Interviewer: The target is an acyl carrier protein from Streptomyces: MTQSLFDQVADELVKAFQVDREDITPDSTLEELGLDSLALMELTVRFEDQTGLELPDTEDARLGTRSTLADITAVLGTVLPSGASGSPIFPHQTQPEGTS

The starting antibody Fv, numbered sequentially along each chain, is: VH: QVQLQQSGPEDVKPGASVKISCKASGYSITSKKIGWNWVKQSPGKGLEWLAHINSKLDTIYNPSLKSRATLTVDKSSSTVYLELRSLTSEDSSVYYCARSFILRFGIILDYWGQGTTVTVSS VL: DIVMTQTPSSLPVSLGDQASISCRSSQSLLDSDGNTWLEWYLQKPGQSPKLLIYKASDRSSGVPDRFSGSGSGTDFTLKISRVEAEDLGIYYCFQGLEWPPTFGAGTKLELK

Here is the predicted structure of the unmutated complex.
């Protein structure tokens, strides 16, 4: 089952920062979710750590806490290779541990 | 949340070496935006930054270490190590690991481990 | 090395007081993009340090708004508008601009 990149980002925000999933929409901003600029950087670090890809600096990408999740997702999408559908971006989101 | 779990306390004799560890939970750390640091706290002397290593394994040491320290990383276990050699009683301290965000002009230490006590006694 | 000078070394307070802690750097902490690389850490008794303030005035997530940081260049202040018991401990300023990064000597916020 394939998750959209937006849904993967939203689930990671819930996991990392305990934000309510129902509050997260493509039009949500990090500021509206109570998240600061370090939270934005943490999200980018998690993406880079999992994918091995490099994102532009948030200033160069014009990302800040007033950016929407759609804006953030679009920037993440610019560095993903074509045909990466179905592959999880963030750790432990789509694979139950073999130990459950 | 990143959790940094450090190795347990060390009792050692002068002249010995110690290798203490710091494990980052839940992630393989490869982002160039992240660094790992060690910070020393002696009783009554506050905090002293000791060393930094980035994802490319570039290291920077405080000159106060006098080349007695080595930082290494085991990426497969997401563990950073600090080896301190030729220990003296002045090295008796609590040693913290701390993660940094590395930004264009500076760093921010955003998460700290619980500390590792090293006691050097004759 | 950039020397960070904190005053006072000990700050006795009653709960509910306003507290003010000063930090002075031996050189400017302002970068060419206009950011100031001054941070404040709190170490509560028996705990590791925790980030309170970064870039002189930005609160870390979860830090109450009774904490405020101000200043630029070389002179910085941390204010606590109404001290609570959980605020007691040692406060350190820190510069993250130059290697080696350096801490102030600390200010112990304690009850009278």
């Amino acid at each position: 089952m394939t998750q959209s990149l937006f849904d993967q980002v939203a689930d990671e925000l819930v996991k990392a920062f305990q934000v309510d999933r129902e509050d997260i929409t493509p039009d949500s901003t990090l500021e509206e979710l109570g998240l600061d600029s370090l939270a934005l950087m943490e999200l980018t670090v998690r993406f880079e750590d999992q994918t091995g890809l490099e994102l532009p600096d948030t200033e160069d990408a014009r990302l800040g806490t007033r950016s929407t999740l759609a804006d953030i997702t679009a920037v993440l999408g610019t560095v993903l290779p074509s045909g990466a559908s179905g592959s999880p971006i963030f750790p432990h989101q789509t694979q139950p541990e073999g130990t459950s | 949340q990143v959790q940094l779990q450090q190795s347990g306390p060390e009792d050692v004799k002068p002249g010995a070496s110690v290798k203490i560890s710091c494990k980052a939970s839940g992630y393989s750390i490869t982002s160039k935006k992240i660094g790992w640091n060690w910070v020393k706290q002696s009783p009554g002397k506050g905090l002293e930054w000791l060393a930094h290593i980035n994802s490319k394994l570039d290291t920077i040491y405080n000159p106060s270490l006098k080349s007695r320290a080595t930082l290494t990383v085991d990426k497969s276990s997401s563990t950073v190590y600090l080896e301190l050699r030729s220990l003296t009683s002045e090295d008796s301290s609590v040693y913290y690991c701390a993660r940094s965000f590395i930004l264009r002009f500076g760093i921010i230490l955003d998460y700290w481990g619980q500390g590792t006590t090293v006691t050097v006694s004759s | 090395d950039i020397v960070m000078t904190q005053t006072p070394s000990s700050l006795p307070v009653s709960l509910g007081d306003q507290a003010s802690i000063s930090c002075r750097s031996s050189q400017s902490l302002l970068d060419s993009d206009g950011n100031t690389w001054l941070e404040w850490y709190l170490q509560k008794p028996g705990q590791s340090p925790k980030l309170l303030i970064y870039k002189a005035s930005d609160r870390s997530s979860g830090v109450p708004d009774r904490f405020s940081g101000s200043g630029s260049g070389t002179d910085f202040t941390l204010k606590i508008s109404r001290v609570e018991a959980e605020d007691l401990g040692i406060y350190y300023c820190f510069q993250g601009l130059e290697w080696p990064p350096t801490f102030g000597a600390g200010t112990k916020l304690e009850l009278k």

Every structure and outcome here comes from computation, not from experiment.

The first trial is light S60K. What happens?

Designer: The predicted effect is positive. In CDR-L2, serine and lysine alike only graze the target's Asp36, while heavy Tyr27 gains contact with the target's Val45. Positive charge may suit this acidic surface, but no new salt bridge explains the result. This design becomes the template, the running best on which further swaps are made.

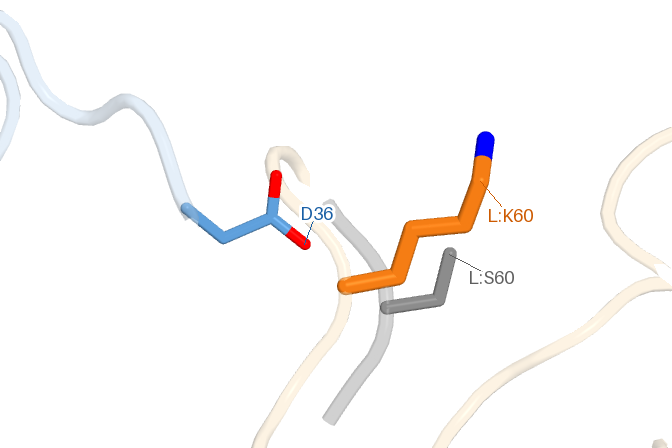
Light S60K beside the target's Asp36, with the old side chain gray, the new one orange and target residues blue. Here and below, any dashes link polar atoms that lie close in one sampled model; the text goes by what most predictions agree on, which may be fewer bonds.

Interviewer: What about heavy R99Y and F101W with light R59I?

Designer: Together they are predicted to be tolerated, and the template stays. In CDR-H3, Tyr99 gives up arginine's salt bridge to the target's Glu42, while Trp101 keeps phenylalanine's contacts with Leu38, Met41 and Glu42 and adds Val45. Light position 59 remains peripheral. New hydrogen bonds to Glu42 from heavy Gln1 and Tyr27 may offset the lost bridge.

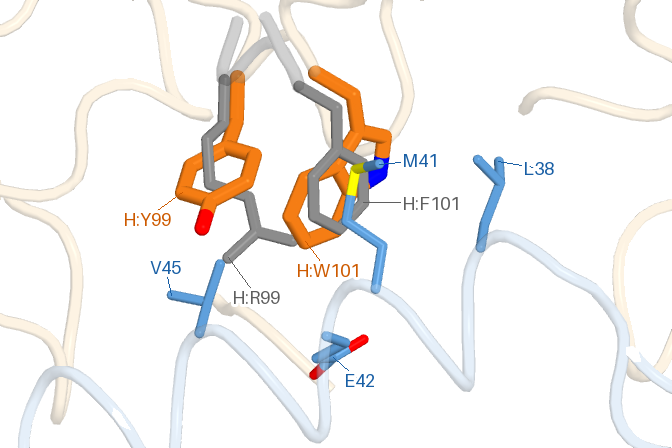
Heavy F101W and R99Y with the target's Leu38, Met41, Glu42 and Val45.

Interviewer: And light R59Y alone?

Designer: Computed binding is essentially unchanged. Either side chain at this CDR-L2 position merely brushes the target's Asp36, and nearby light Ser61 loses a backbone hydrogen bond to it without evident cost.

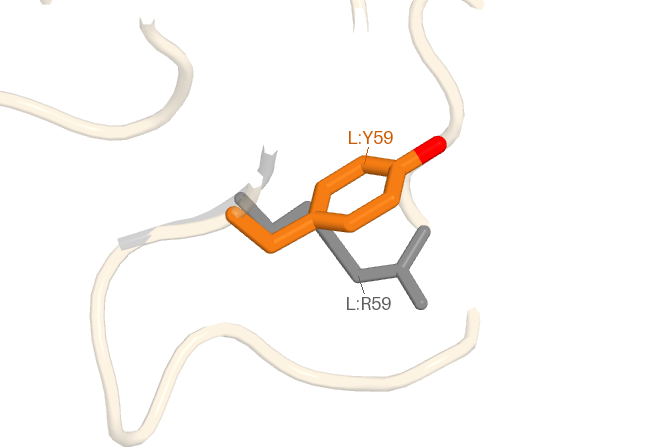
Light R59Y, with no target residue close enough to draw.

Interviewer: How do heavy K32R and I34A fare with light S61F?

Designer: The predicted effect is neutral. In CDR-H1, Arg32 preserves the salt bridge to the target's Glu54, and Ala34 still touches Val45. Light Phe61, in CDR-L2, keeps one backbone hydrogen bond to the target's Asp36 and trades serine's others for packing against Phe17, Gly34 and Leu35. Gains and losses may cancel.

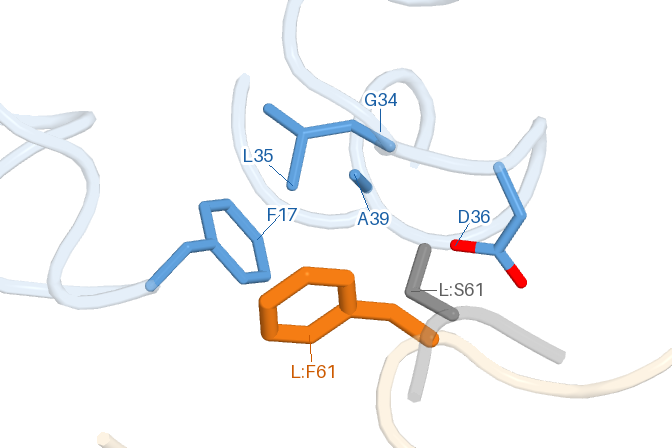
Light S61F among the target's Phe17, Gly34, Leu35, Asp36 and Ala39.

Interviewer: Take heavy K33N and L103W with light D33K.

Designer: They are predicted to destabilize the complex severely. Heavy Lys33 lay against the target's Val45 and Glu48 and formed a salt bridge with the latter, whereas asparagine rests only on Met41. Heavy Trp103 spreads from Met41 onto Ser37 and Leu38. The CDR-L1 swap removes a like charge near the target's Glu59 but makes no lasting contact. I suspect the lost bridge, though three swaps leave the cause open.

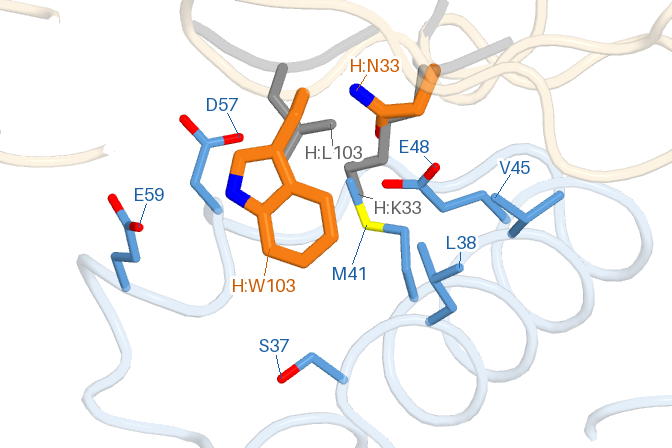
Heavy K33N and L103W near the target's Ser37, Leu38, Met41, Val45 and Glu48.

Interviewer: What does heavy F101L do?

Designer: Computed binding goes down. Phenylalanine spans the target's Leu38, Met41 and Glu42, but leucine reaches only Met41. The smaller side chain probably leaves this helix face poorly covered, and a salt bridge gained between heavy Arg104 and the target's Asp60 does not make up for it.

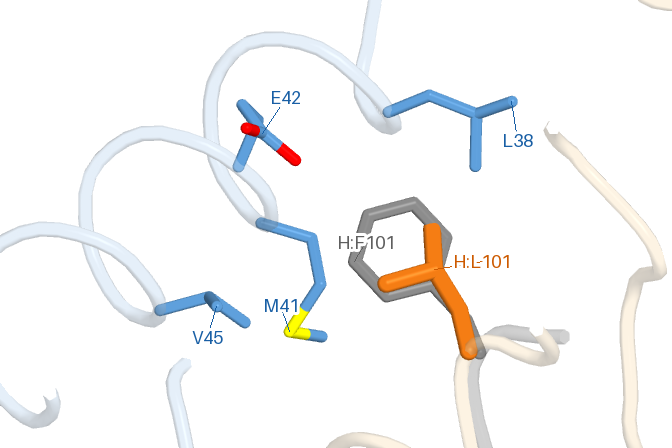
Heavy F101L facing the target's Leu38, Met41, Glu42 and Val45.

Interviewer: And lysine there, heavy F101K?

Designer: That is predicted to be tolerated, with no gain. Lysine loses the target's Leu38 but lies along Met41 and Glu42 and forms a salt bridge with Glu42. Charge pairing plausibly repays the lost ring.

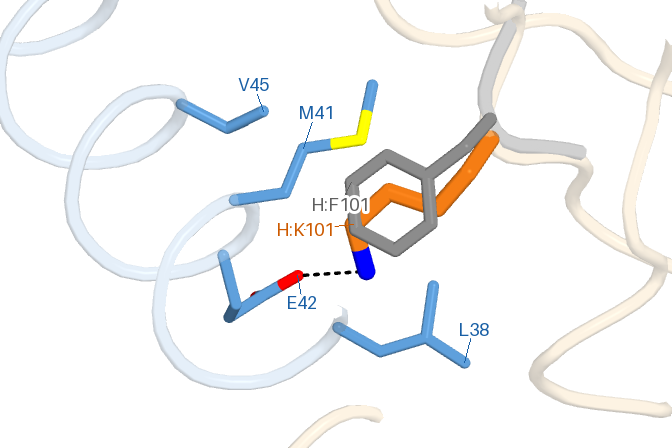
Heavy F101K with the target's Leu38, Met41, Glu42 and Val45.

Interviewer: Suppose heavy F101L comes with heavy K56D and L103F.

Designer: Computed binding holds level. Leu101 again touches only the target's Met41, as does position 103 before and after, while position 56 in CDR-H2 has no steady contact either way. Since F101L alone was unfavorable, its partners seem to compensate. The ring at 103 is a candidate, but the contacts do not settle it.

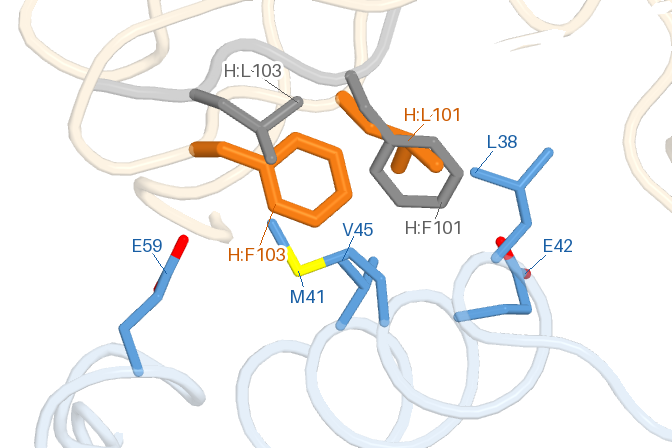
Heavy F101L and L103F near the target's Leu38, Met41, Glu42 and Val45.

Interviewer: What comes of heavy S28G and K33V with light Y54L?

Designer: The predicted effect is strongly negative. In CDR-H1, Gly28 loses serine's hydrogen bond to the target's Asp49, and Val33 loses the Glu48 salt bridge, touching Met41 instead. Light Tyr54, a framework residue, hydrogen-bonded to the target's Asp36, Ser37 and Leu38, whereas leucine only packs against Leu38. Three polar attachments go at once, so none can be singled out.

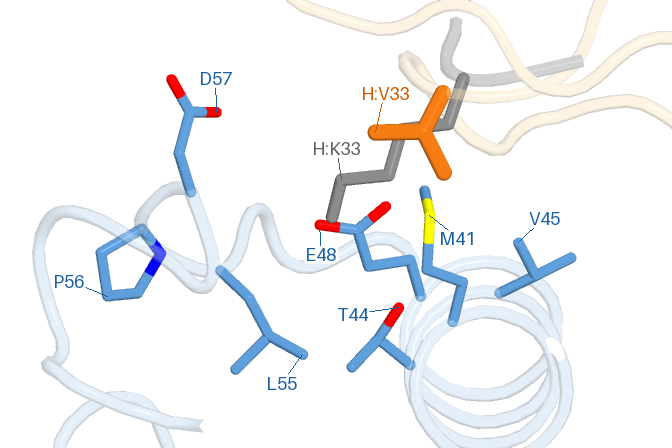
Heavy K33V near the target's Met41, Thr44, Val45, Glu48 and Leu55.

Interviewer: What about heavy K33L by itself?

Designer: It is predicted to be damaging. Leucine retains contact with the target's Val45 but loses both the packing and the salt bridge with Glu48. This isolated swap suggests that hydrophobic bulk cannot replace lysine's charged tip, which fits the trials containing asparagine and valine here.

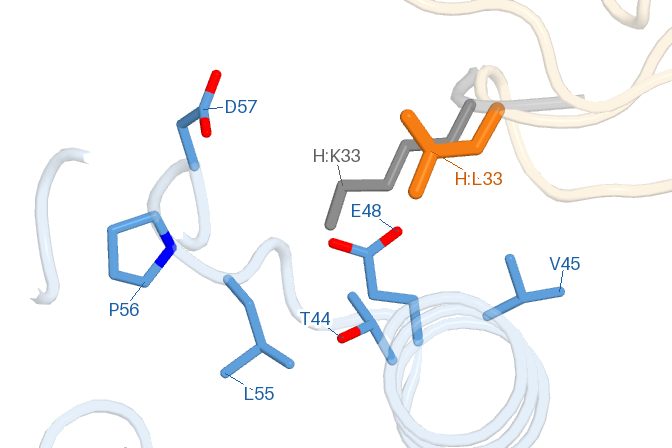
Heavy K33L beside the target's Thr44, Val45, Glu48 and Leu55.

Interviewer: How does light S61A turn out?

Designer: Predicted binding hardly moves. Alanine lacks serine's hydroxyl but keeps the backbone hydrogen bond to the target's Asp36 and sits against Leu35 and Asp36. Phenylalanine kept that bond too, so the backbone may matter more here than the side chain.

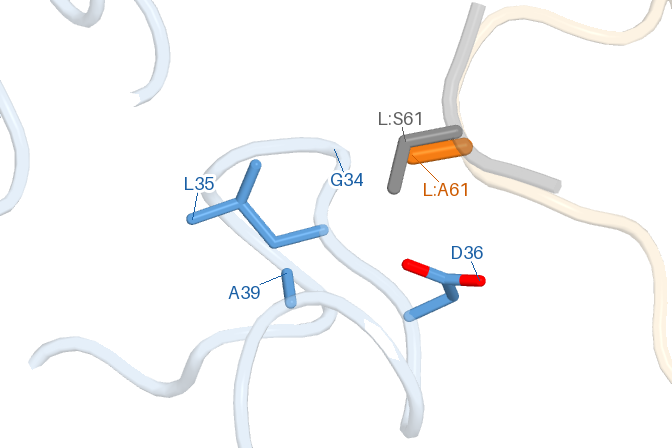
Light S61A with the target's Gly34, Leu35, Asp36 and Ala39.

Interviewer: And light K55Y?

Designer: The swap is predicted to be tolerated, without benefit. This CDR-L2 lysine only skims the target's Glu59, and tyrosine finds no stable partner, so little appears to be at stake.

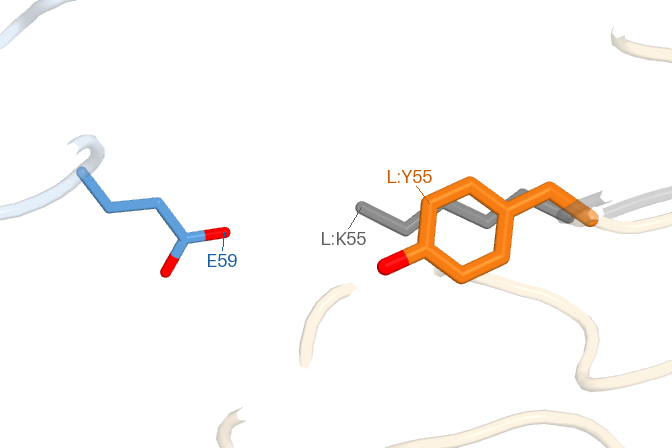
Light K55Y near the target's Glu59.

Interviewer: What of its neighbor, light Y54R?

Designer: Computed binding goes down sharply. Arginine keeps a hydrogen bond to the target's Ser37 and packing on Leu38, but loses tyrosine's hold on Asp36 and its bonds to the backbone of Ser37 and Leu38. Even beside an aspartate, positive charge is no substitute. The flat ring and hydroxyl probably fit the start of this helix in a way that neither arginine nor leucine can.

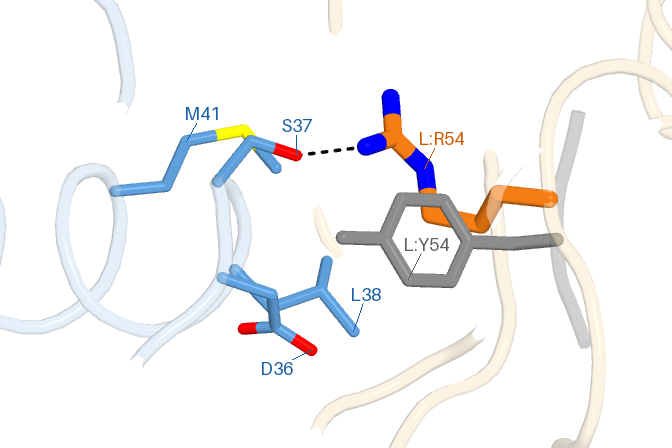
Light Y54R against the target's Asp36, Ser37, Leu38 and Met41.

Interviewer: What happens with heavy I34V, L103F and D110A?

Designer: The combination is predicted to stabilize the complex, and it becomes the template. Val34 still meets the target's Val45, and Phe103 still meets Met41. In CDR-H3, Ala110 removes a negative charge that sat close to the target's Glu42. Elsewhere, heavy Tyr27 shifts from Val45 to Arg46, and heavy Gln1 gains a backbone hydrogen bond with the target's Ala16. Relief of repulsion is an attractive explanation, but no swap is tested alone.

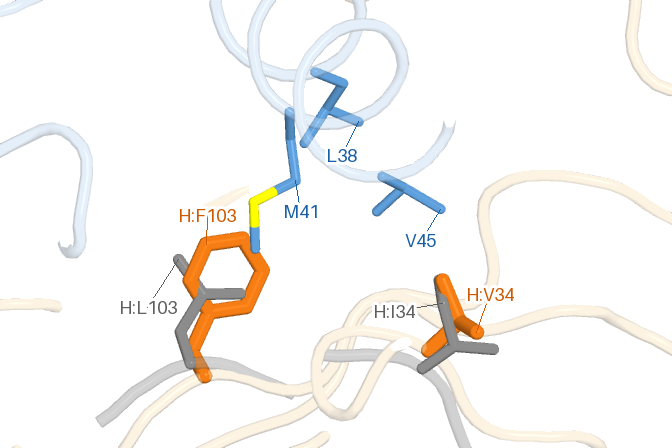
Heavy L103F and I34V with the target's Leu38, Met41 and Val45.

Interviewer: On this template, what does heavy F101W do?

Designer: Its predicted effect is negative. Both rings cover the target's Leu38, Met41, Glu42 and Val45. Some contacts appear elsewhere, but heavy Gln1, Thr30 and Ser31 lose hydrogen bonds to the target's Ala16, Asp49 and Glu48, respectively. The larger ring may nudge the binder out of place. It was tolerated earlier alongside other swaps, so its surroundings seem to matter.

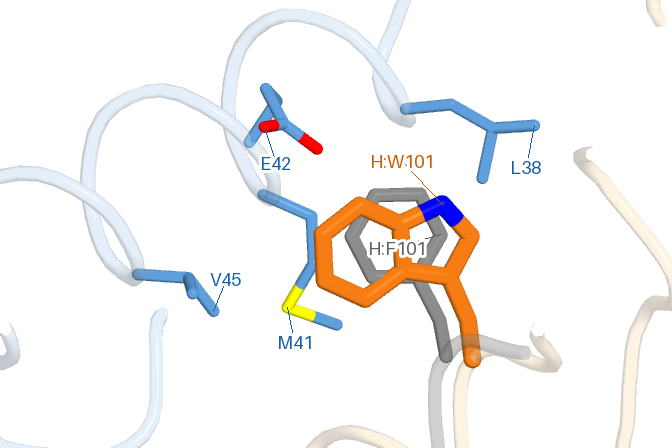
Heavy F101W over the target's Leu38, Met41, Glu42 and Val45.

Interviewer: How about heavy Y27S?

Designer: Computed binding stays about the same. This CDR-H1 tyrosine hydrogen-bonds to the target's Glu42 and Arg46 and lies against Arg46, while serine just grazes Asp49. The Gln1 bond goes too. The contacts would suggest a loss, so these ones apparently contribute little.

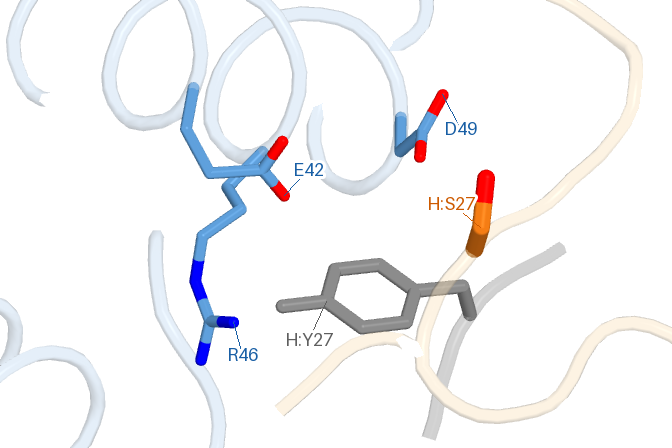
Heavy Y27S near the target's Glu42, Arg46 and Asp49.

Interviewer: And heavy F101I?

Designer: That swap is predicted to be damaging. Isoleucine keeps the target's Leu38 and Met41 but misses Glu42 and Val45, and heavy Tyr27 lets go of Arg46. Like leucine, it seems to offer neither phenylalanine's reach nor lysine's compensating charge.

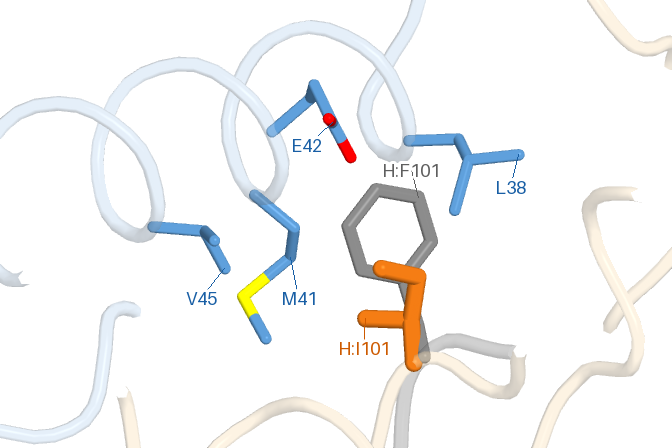
Heavy F101I beside the target's Leu38, Met41, Glu42 and Val45.

Interviewer: Which design is best overall?

Designer: The one carrying light S60K and heavy I34V, L103F and D110A. Its predicted binding is far better than that of the starting design, though the modelled interface is only moderately confident. Its sequence is: VH: QVQLQQSGPEDVKPGASVKISCKASGYSITSKKVGWNWVKQSPGKGLEWLAHINSKLDTIYNPSLKSRATLTVDKSSSTVYLELRSLTSEDSSVYYCARSFIFRFGIILAYWGQGTTVTVSS VL: DIVMTQTPSSLPVSLGDQASISCRSSQSLLDSDGNTWLEWYLQKPGQSPKLLIYKASDRKSGVPDRFSGSGSGTDFTLKISRVEAEDLGIYYCFQGLEWPPTFGAGTKLELK

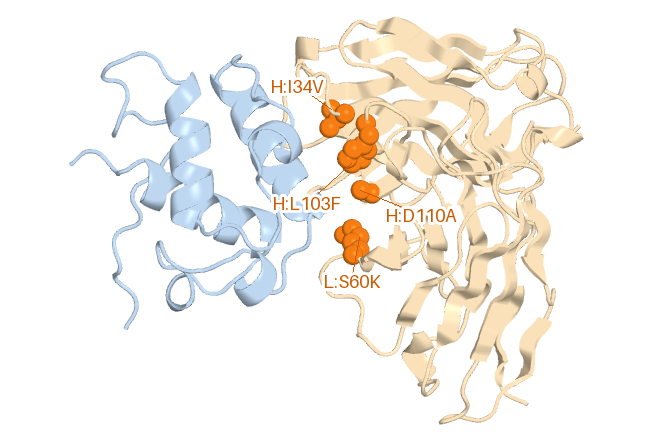
The final complex, with the target pale blue, the binder pale orange and the side chains that differ from the start as orange spheres.

Interviewer: So what does this target want from a binder?

Designer: The predictions favor covering its hydrophobic helix patch of Leu38, Met41 and Val45 while pairing with the surrounding acids. Heavy 101 suits phenylalanine, with lysine tolerated on the earlier template, and nonpolar residues at heavy 34, 103 and 108 complete the cover. Heavy 33 needs a long, positive side chain for the target's Glu48, and light 54 needs tyrosine against Asp36, Ser37 and Leu38. Heavy Lys32 and Arg99 add salt bridges to the target's Glu54 and Glu42, though neither is tested alone. Heavy 27 and light 55, 59 and 61 are more forgiving.

The predictions argue against an uncharged residue at heavy 33, replacing light Tyr54, and lone swaps of heavy Phe101 to leucine, isoleucine or tryptophan. More tentatively, they favor keeping negative charge at heavy 110 away from the target's Glu42.